# Mutations in a minibinder modelled against a Nudix hydrolase domain

The starting design was a helical minibinder of 75 residues, placed against a Nudix hydrolase domain-containing protein from candidate-phyla bacteria. All structures were computed, and every statement about binding is a prediction drawn from a modelled interface, with nothing measured.

Target sequence: MKKVTKILMFAYRNNNGRIEFFVQHHHDGYKNVLSGHVGDNIPDETLEQAARRETVEEFGVEPISVTNLNHKEVVDLKAQNKLSTEWAFLIEIPNTDVHYLEGNEEHGWYTLDKLEEALTWPNHQRVLPKIRKILGG

Starting binder sequence: MRRLTRAERRRRRRLREERYPLNRQIIAAMKRGILPPDTAQDAPELFREYSENPDNKELREAALAARREILKAIQ

Computed backbone of the complex, before any changes:
Amino acid sequence: MKKVTKILMFAYRNNNGRIEFFVQHHHDGYKNVLSGHVGDNIPDETLEQAARRETVEEFGVEPISVTNLNHKEVVDLKAQNKLSTEWAFLIEIPNTDVHYLEGNEEHGWYTLDKLEEALTWPNHQRVLPKIRKILGG
Amino acid sequence: MRRLTRAERRRRRRLREERYPLNRQIIAAMKRGILPPDTAQDAPELFREYSENPDNKELREAALAARREILKAIQ
């Protein structure tokens, strides 16, 4: 069985007072937050280091803040013989034109109130209460 | 990577066209409590990998087995 560790990236911007989250509109018909593998070719990479690196790789910007939500999800991908452990992060990015470096036309910006309905997967939806507690939304 | 023949492109399109309706059924079944969320998340990724690598026998066998189990559970 293959075991992987990932971070879940709840990345948001403050668009003139409007807090908006980046959501990928995946071509396979679902909507998700971005994720990234921890330690992929970087031995001893920490979760926070992965979250910062992925923000630069995916958005081309340094994050304004990176907050570990201390929220773990385990996904048993039996058909792939894979166990994925996923740690959630709240990431503020600059309110500038950002390019999602792979497939930057297949995304949307969602307020927190819209995010639960937009996200397809329950393990992503389960993070939202912690985000709401932090952001007051 | 490598160039696809006309037949390979047609096969990939057909597999893609079959995949998207099944993905919608999988998501709906998950929301109704019929299909476990981990299974619903697992299968679309596997089906995509198969559709992009249709000559990989191990992926084909895993994808077809997963498809059978899902359709059995949904029916």

On the binder's first helix, Arg19 formed a salt bridge with target Asp28, Tyr20 and Asn23 met the target's His27–Asp28 loop, and Ile27 and Met30 rested on target Tyr30 and Thr120–Pro122. On the second helix, Asp38 and Asp42 hydrogen-bonded to the target backbone between Asp76 and Gln80, while Pro37, Gln41, Pro44, Leu46 and Arg48 added packing.

## R16A and P44I

R16A and P44I modified the binder, and its predicted affinity rose. Position 16 had no steady contact before or after. In the second helix, Pro44 had touched target Tyr30, whereas Ile44 also reached Trp121. A branched hydrocarbon plausibly suited these aromatic rings, although neither mutation was tested alone. Binder Arg24 and Arg48 also gained hydrogen bonds. This became the best design so far.

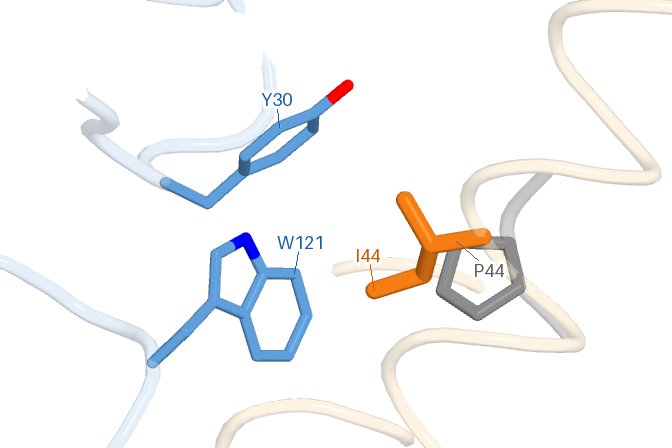
P44I beside target Tyr30 and Trp121, with the old side chain gray, the new one orange and target residues blue. These views use one predicted model apiece and draw its polar contacts as dashes; the discussion ignores those that don't recur across predictions.

## Y20R and Q41R

Swapping in Y20R and Q41R left predicted binding about the same. Arg20 kept the tyrosine's packing on target His27 and Asp28 and added a salt bridge to Asp28. Arg41 stayed on target Trp121, reached Val75 and paired with Glu86, but lay near the positive Lys6. Repulsion and the cost of burying charge may have offset the new pairings. Neither mutation was kept.

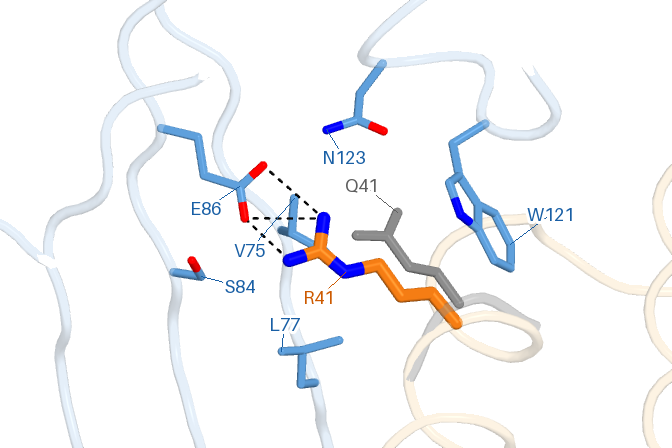
Q41R among target Val75, Glu86 and Trp121.

## M30L, D38I and E49F

The variant with M30L, D38I and E49F was predicted to bind far worse and could not be placed reliably. Met30 had rested on target Trp121 and Asp38 on Val75, while Glu49 only grazed Gln80 and Lys82. Exchanging both acids for hydrophobic residues may have suited this partly polar surface poorly, but no dependable structure could show it.

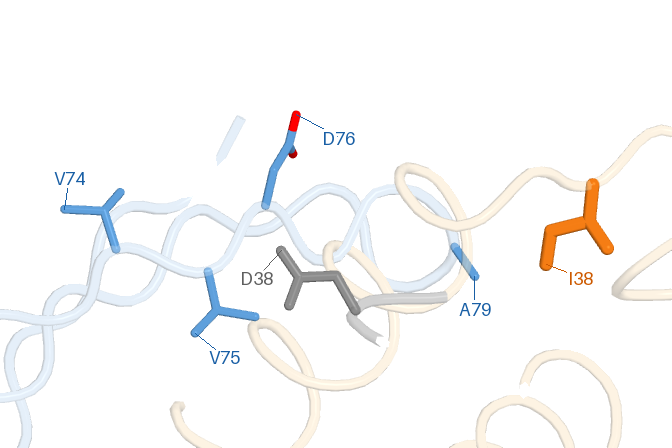
D38I near target Val75 and Asp76, with the variant laid onto the earlier pose.

## A40K, Q41Y and I44Y

With A40K, Q41Y and I44Y, predicted affinity fell sharply, and no trustworthy pose emerged. All three second-helix positions had been near target Trp121, Ala40 only marginally, and Ile44 had also met Tyr30. Enlarging them together probably crowded this aromatic patch.

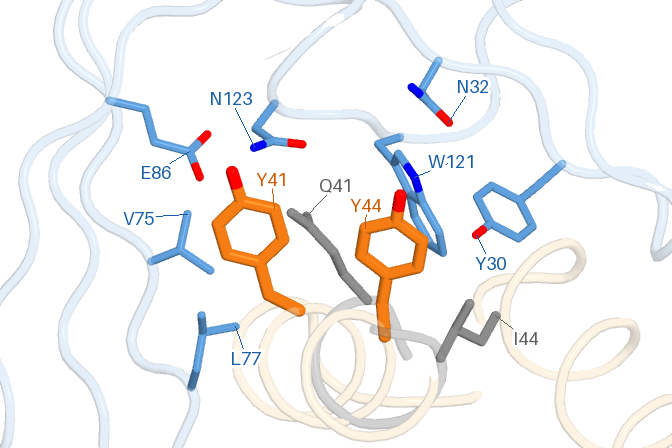
Q41Y and I44Y near target Tyr30 and Trp121, with the variant laid onto the earlier pose.

## L46E and A62K

Introducing L46E and A62K gave about the same predicted binding as the best design so far. Glu46 packed against target Ala79 and Gln80 as leucine had, suggesting that this spot did not require a fully hydrophobic residue. In the third helix, Lys62 lost only alanine's marginal contact with Ala79. The mutations were not retained.

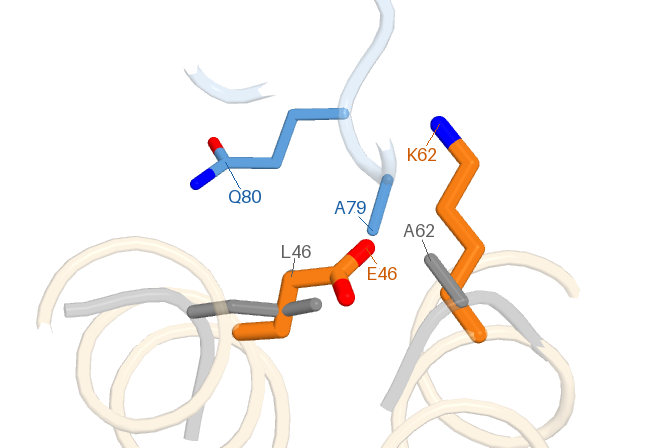
L46E and A62K with target Ala79 and Gln80.

## R24E, D42N and A62E

The design carrying R24E, D42N and A62E was predicted to bind worse. Glu24 lost arginine's hydrogen bond to the target His27 backbone and its packing on Asp28, which an acid would tend to repel. Asp42 had bonded to target Lys78, Ala79 and Gln80, whereas Asn42 bonded to the backbone of Asp76 and Lys78. An amide probably could not replace a carboxylate's ability to gather backbone NH groups. Glu62 made no steady contact.

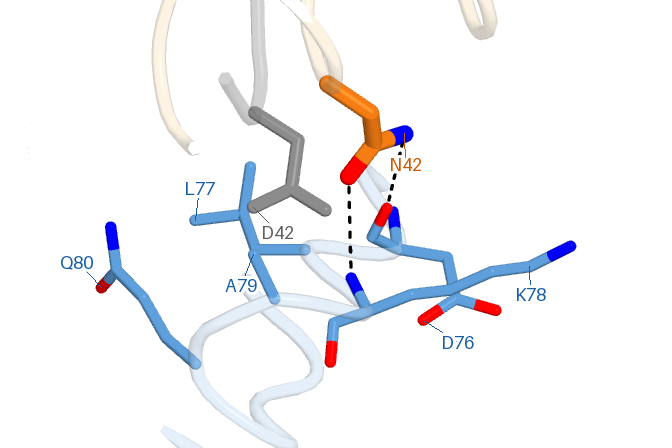
D42N beside target Asp76 through Gln80.

## L46K and E49D

L46K and E49D lowered predicted affinity greatly. Lys46 kept leucine's contact with target Ala79 but lost Gln80, and the shorter Asp49 no longer brushed Gln80 or Lys82. Binder Asp42 lost its bond to the Lys78 backbone, and Arg24 left the His27–Asp28 loop. Since glutamate had been tolerated at 46, positive charge near the target's lysines may have contributed, though the local changes hardly explained so large a fall.

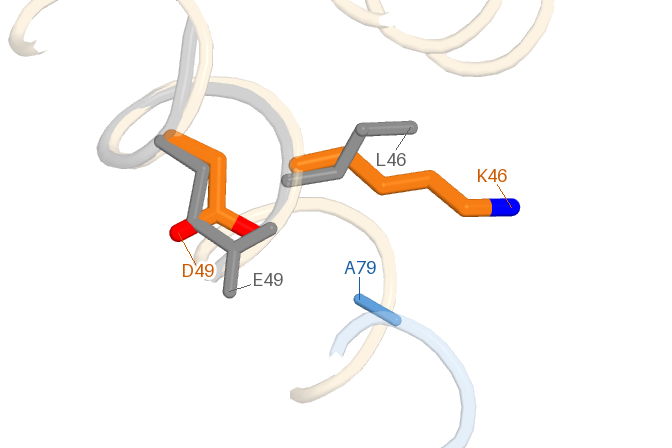
L46K and E49D with target Ala79, the old binder laid onto the new pose.

## Y20S, D55E and A66Q

Substituting Y20S, D55E and A66Q produced a stronger predicted binder. Ser20 stayed against target Asp28 but gave up tyrosine's contact with His27, which binder Arg13 now packed against and hydrogen-bonded. Removing the ring may have let the first helix settle closer, and binder Leu4 also reached target Glu102. Gln66, in the third helix, packed on target Ala79, which alanine had only grazed, while loop position 55 made no steady contact. The credit could not be apportioned, and all three mutations entered the new best design so far.

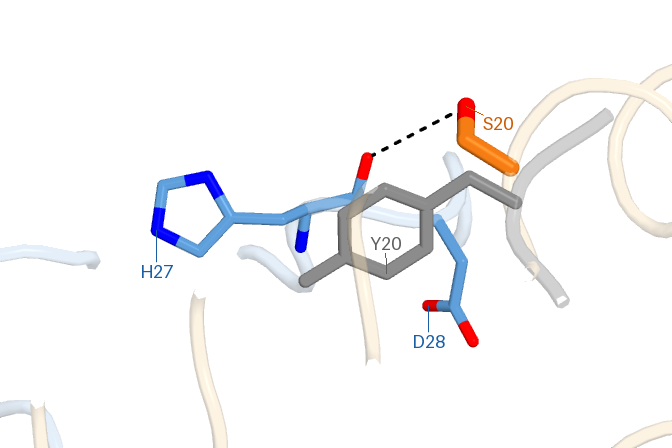
Y20S beside target His27 and Asp28.

## I44Y, A62P and Q66D

For the I44Y, A62P and Q66D variant, predicted binding was far worse, with no reliable placement. Tyrosine again replaced the isoleucine on target Tyr30 and Trp121, and aspartate replaced the glutamine on Ala79. Proline at 62, previously a marginal contact, could also have distorted the third helix, so the cause remained uncertain.

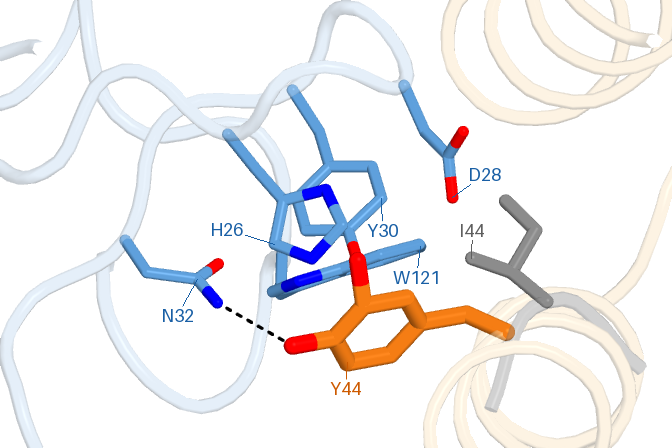
I44Y near target Tyr30 and Trp121.

## R19N and P37G

After R19N and P37G, predicted affinity dropped steeply. The short, neutral Asn19 lost the salt bridge to target Asp28. Gly37 lost proline's packing on target Pro122 and merely skimmed Trp121, and it may have loosened the second helix as well. The contacts of binder Leu4 and Arg13 also disappeared.

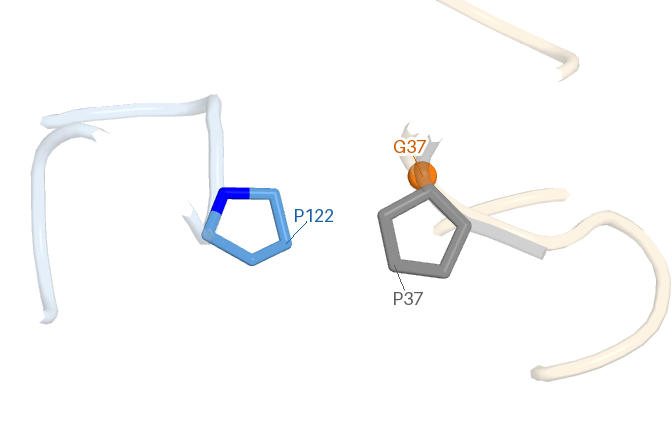
P37G beside target Pro122.

## Q41D and I44M

Exchanging two residues through Q41D and I44M made a much weaker predicted binder, in a different pose. Asp41 left target Trp121 and only brushed Tyr30 and Asn32, while Met44 had no steady contact. Glutamine and arginine at 41 had both reached Trp121, so aspartate may have been too short, or unwelcome near target Glu86. Flexible methionine may also have fitted the rings less well than isoleucine.

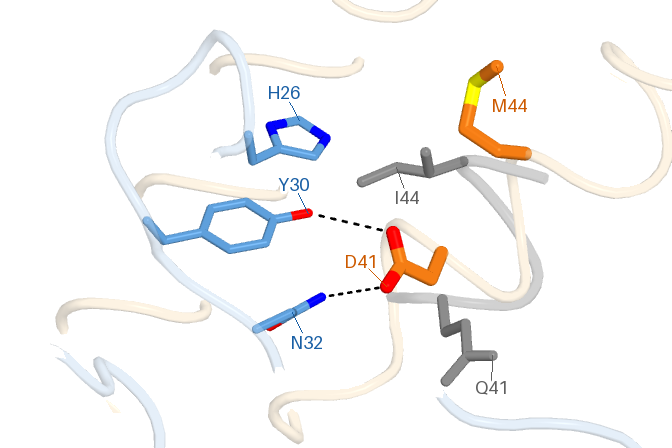
Q41D and I44M near target Tyr30 and Asn32, with the old binder laid onto the new pose.

## R13H, R19H and E45K

The R13H, R19H and E45K design was predicted to bind far worse, and its pose shifted. The histidines, shorter and mostly uncharged, lost the arginines' hold on target His27 and Asp28. In the second helix, Lys45 traded glutamate's hydrogen bond to target Gln80 for a salt bridge with Glu86. Neither this nor a new bridge from binder Arg24 to Asp28 appeared to compensate.

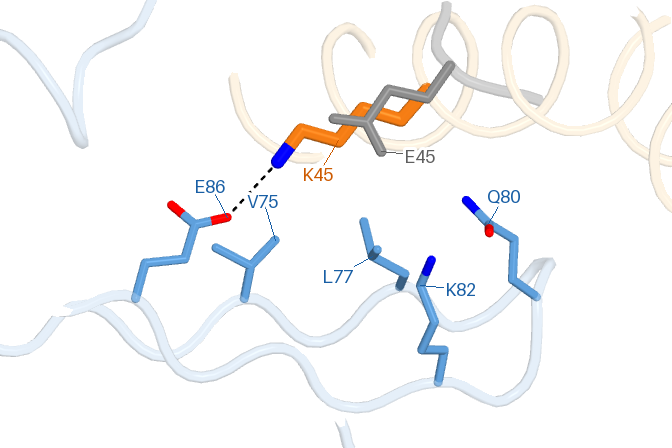
E45K among target Gln80, Lys82 and Glu86.

## R19K and S20A

With R19K and S20A in place, predicted affinity fell. Ala20 packed on target Asp28 as serine had, but Lys19 did not keep the salt bridge, and binder Leu4 left target Glu102. Positive charge alone thus seemed insufficient at 19, where arginine's reach and broad guanidinium group probably mattered.

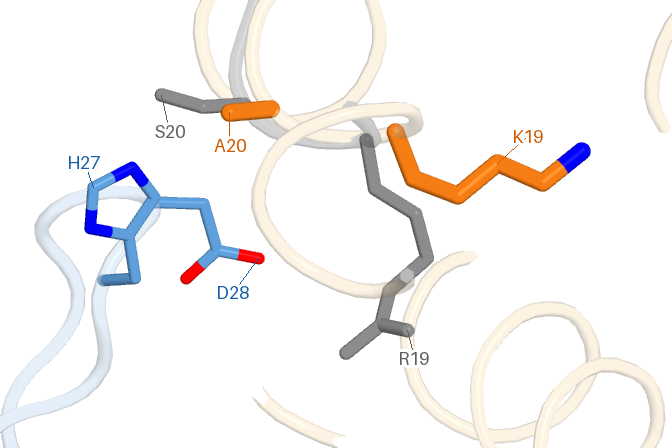
R19K and S20A beside target His27 and Asp28.

## R3L, I44G and L46Y

Swapping in R3L, I44G and L46Y greatly weakened predicted binding and left the pose unresolved. Arg3, in a loop, had made no steady contact. Glycine removed the side chain that had met target Tyr30 and Trp121, and tyrosine added bulk where leucine had met Ala79 and Gln80. Either could have unsettled the second helix.

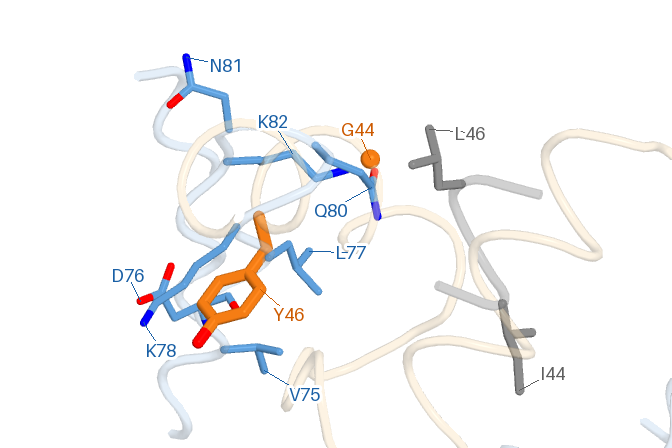
I44G and L46Y with target Val75 through Lys78 and Gln80 through Lys82, the variant laid onto the earlier pose.

## A16H, N23Y and D42F

The variant bearing A16H, N23Y and D42F was predicted to bind far worse, in a shifted pose. His16 lost alanine's packing on target His27. Tyr23 packed on target Asp28 and Tyr30 but lacked asparagine's hydrogen bond. Phe42 lay on target Val75 and Leu77, giving up all of aspartate's bonds to Lys78–Gln80. Hydrophobic contact seemed a poor substitute for these polar interactions.

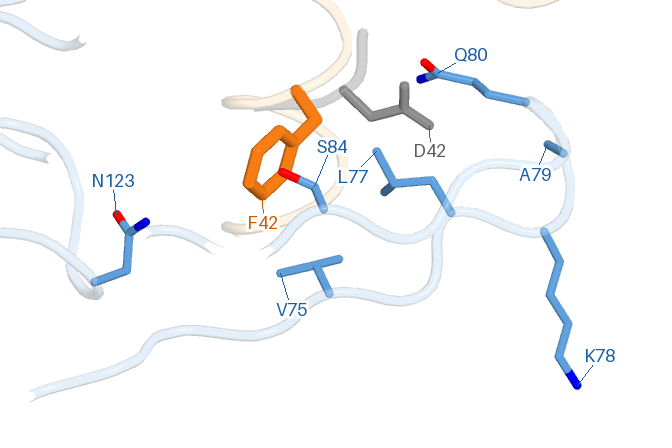
D42F among target Val75 and Leu77 through Gln80.

## R13P, A16R and I27M

R13P, A16R and I27M altered the first helix, and predicted affinity fell sharply as the pose shifted. Positions 13 and 16 both lost target His27, and proline may have disrupted the helix. Met27 kept isoleucine's contact with target Tyr30 but exchanged Thr120 for Trp121. Binder Met30 also lost its packing on target Pro122.

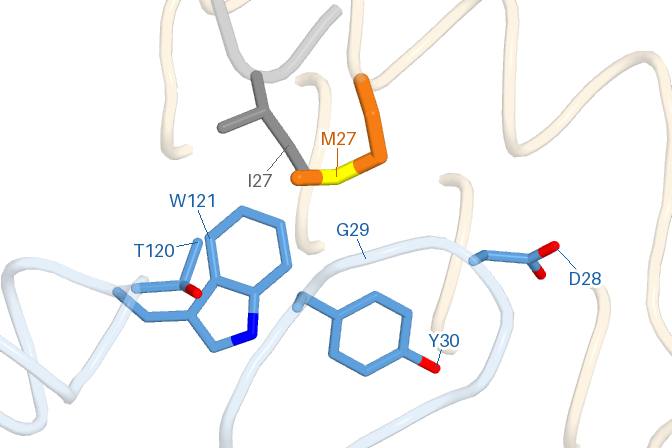
I27M among target Tyr30, Thr120 and Trp121.

## S20R and Q41R

Bringing in S20R and Q41R left predicted binding essentially unchanged. Arg20 packed and hydrogen-bonded at target His27, where serine had met Asp28, but binder Arg13 lost His27, suggesting that one arginine had simply replaced the other. Arg41 again kept target Trp121 and gained Val75 and Glu86, close to the like-charged Lys6. The best design so far was retained.

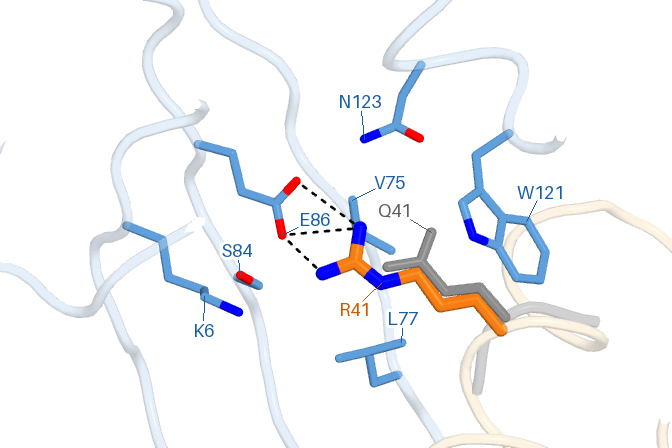
Q41R among target Lys6, Val75, Glu86 and Trp121.

## E17F and R48I

The E17F and R48I design was predicted to bind worse. Glu17 had only grazed target His27, and Phe17 made no steady contact. Ile48 packed on target Tyr30 but could not supply arginine's hydrogen bond, a plausible source of the loss. On the first helix, Arg13 also lost its bond to His27, and Ser20 and Asn23 their packing on Asp28.

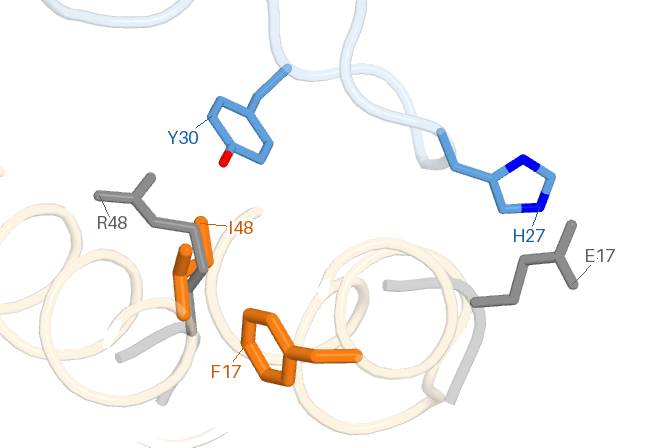
E17F and R48I with target His27 and Tyr30.

## The final design and the target's preferences

The best design overall carried R16A, Y20S, P44I, D55E and A66Q. It was predicted to bind far better than the start, with a confidently modelled interface.

Final binder sequence: MRRLTRAERRRRRRLAEERSPLNRQIIAAMKRGILPPDTAQDAIELFREYSENPENKELREAALAQRREILKAIQ

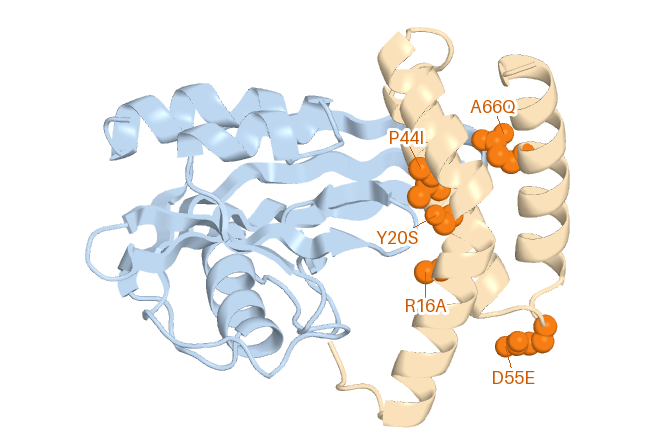
The final complex, with the target pale blue, the binder pale orange and side chains differing from the start as orange spheres.

Because mutations came in groups, preferences at single positions remain inferences. At the target's His27–Asp28 loop, the predictions favored arginines at binder positions 13, 19 and 24, a hydrogen-bonding Asn23, and small residues at 16 and 20, although arginine was tolerated at 20 alongside Q41R. Over target Tyr30 and Thr120–Pro122, they favored compact packing from Ile27, Met30, Pro37 and Ile44, with glutamine or arginine at 41 and a hydrogen-bond donor at 48. Along target Val75–Gln80, they favored aspartates at 38 and 42 to engage the backbone, supported by Glu45, leucine or glutamate at 46, and Gln66.

The predictions argued against replacing Arg19 or Asp42, even with close relatives, and against tyrosine, methionine or glycine at 44, lysine or tyrosine at 46, and new prolines within helices. Added salt bridges brought no evident gain in predicted affinity when they sat near like charges or came at the cost of existing contacts.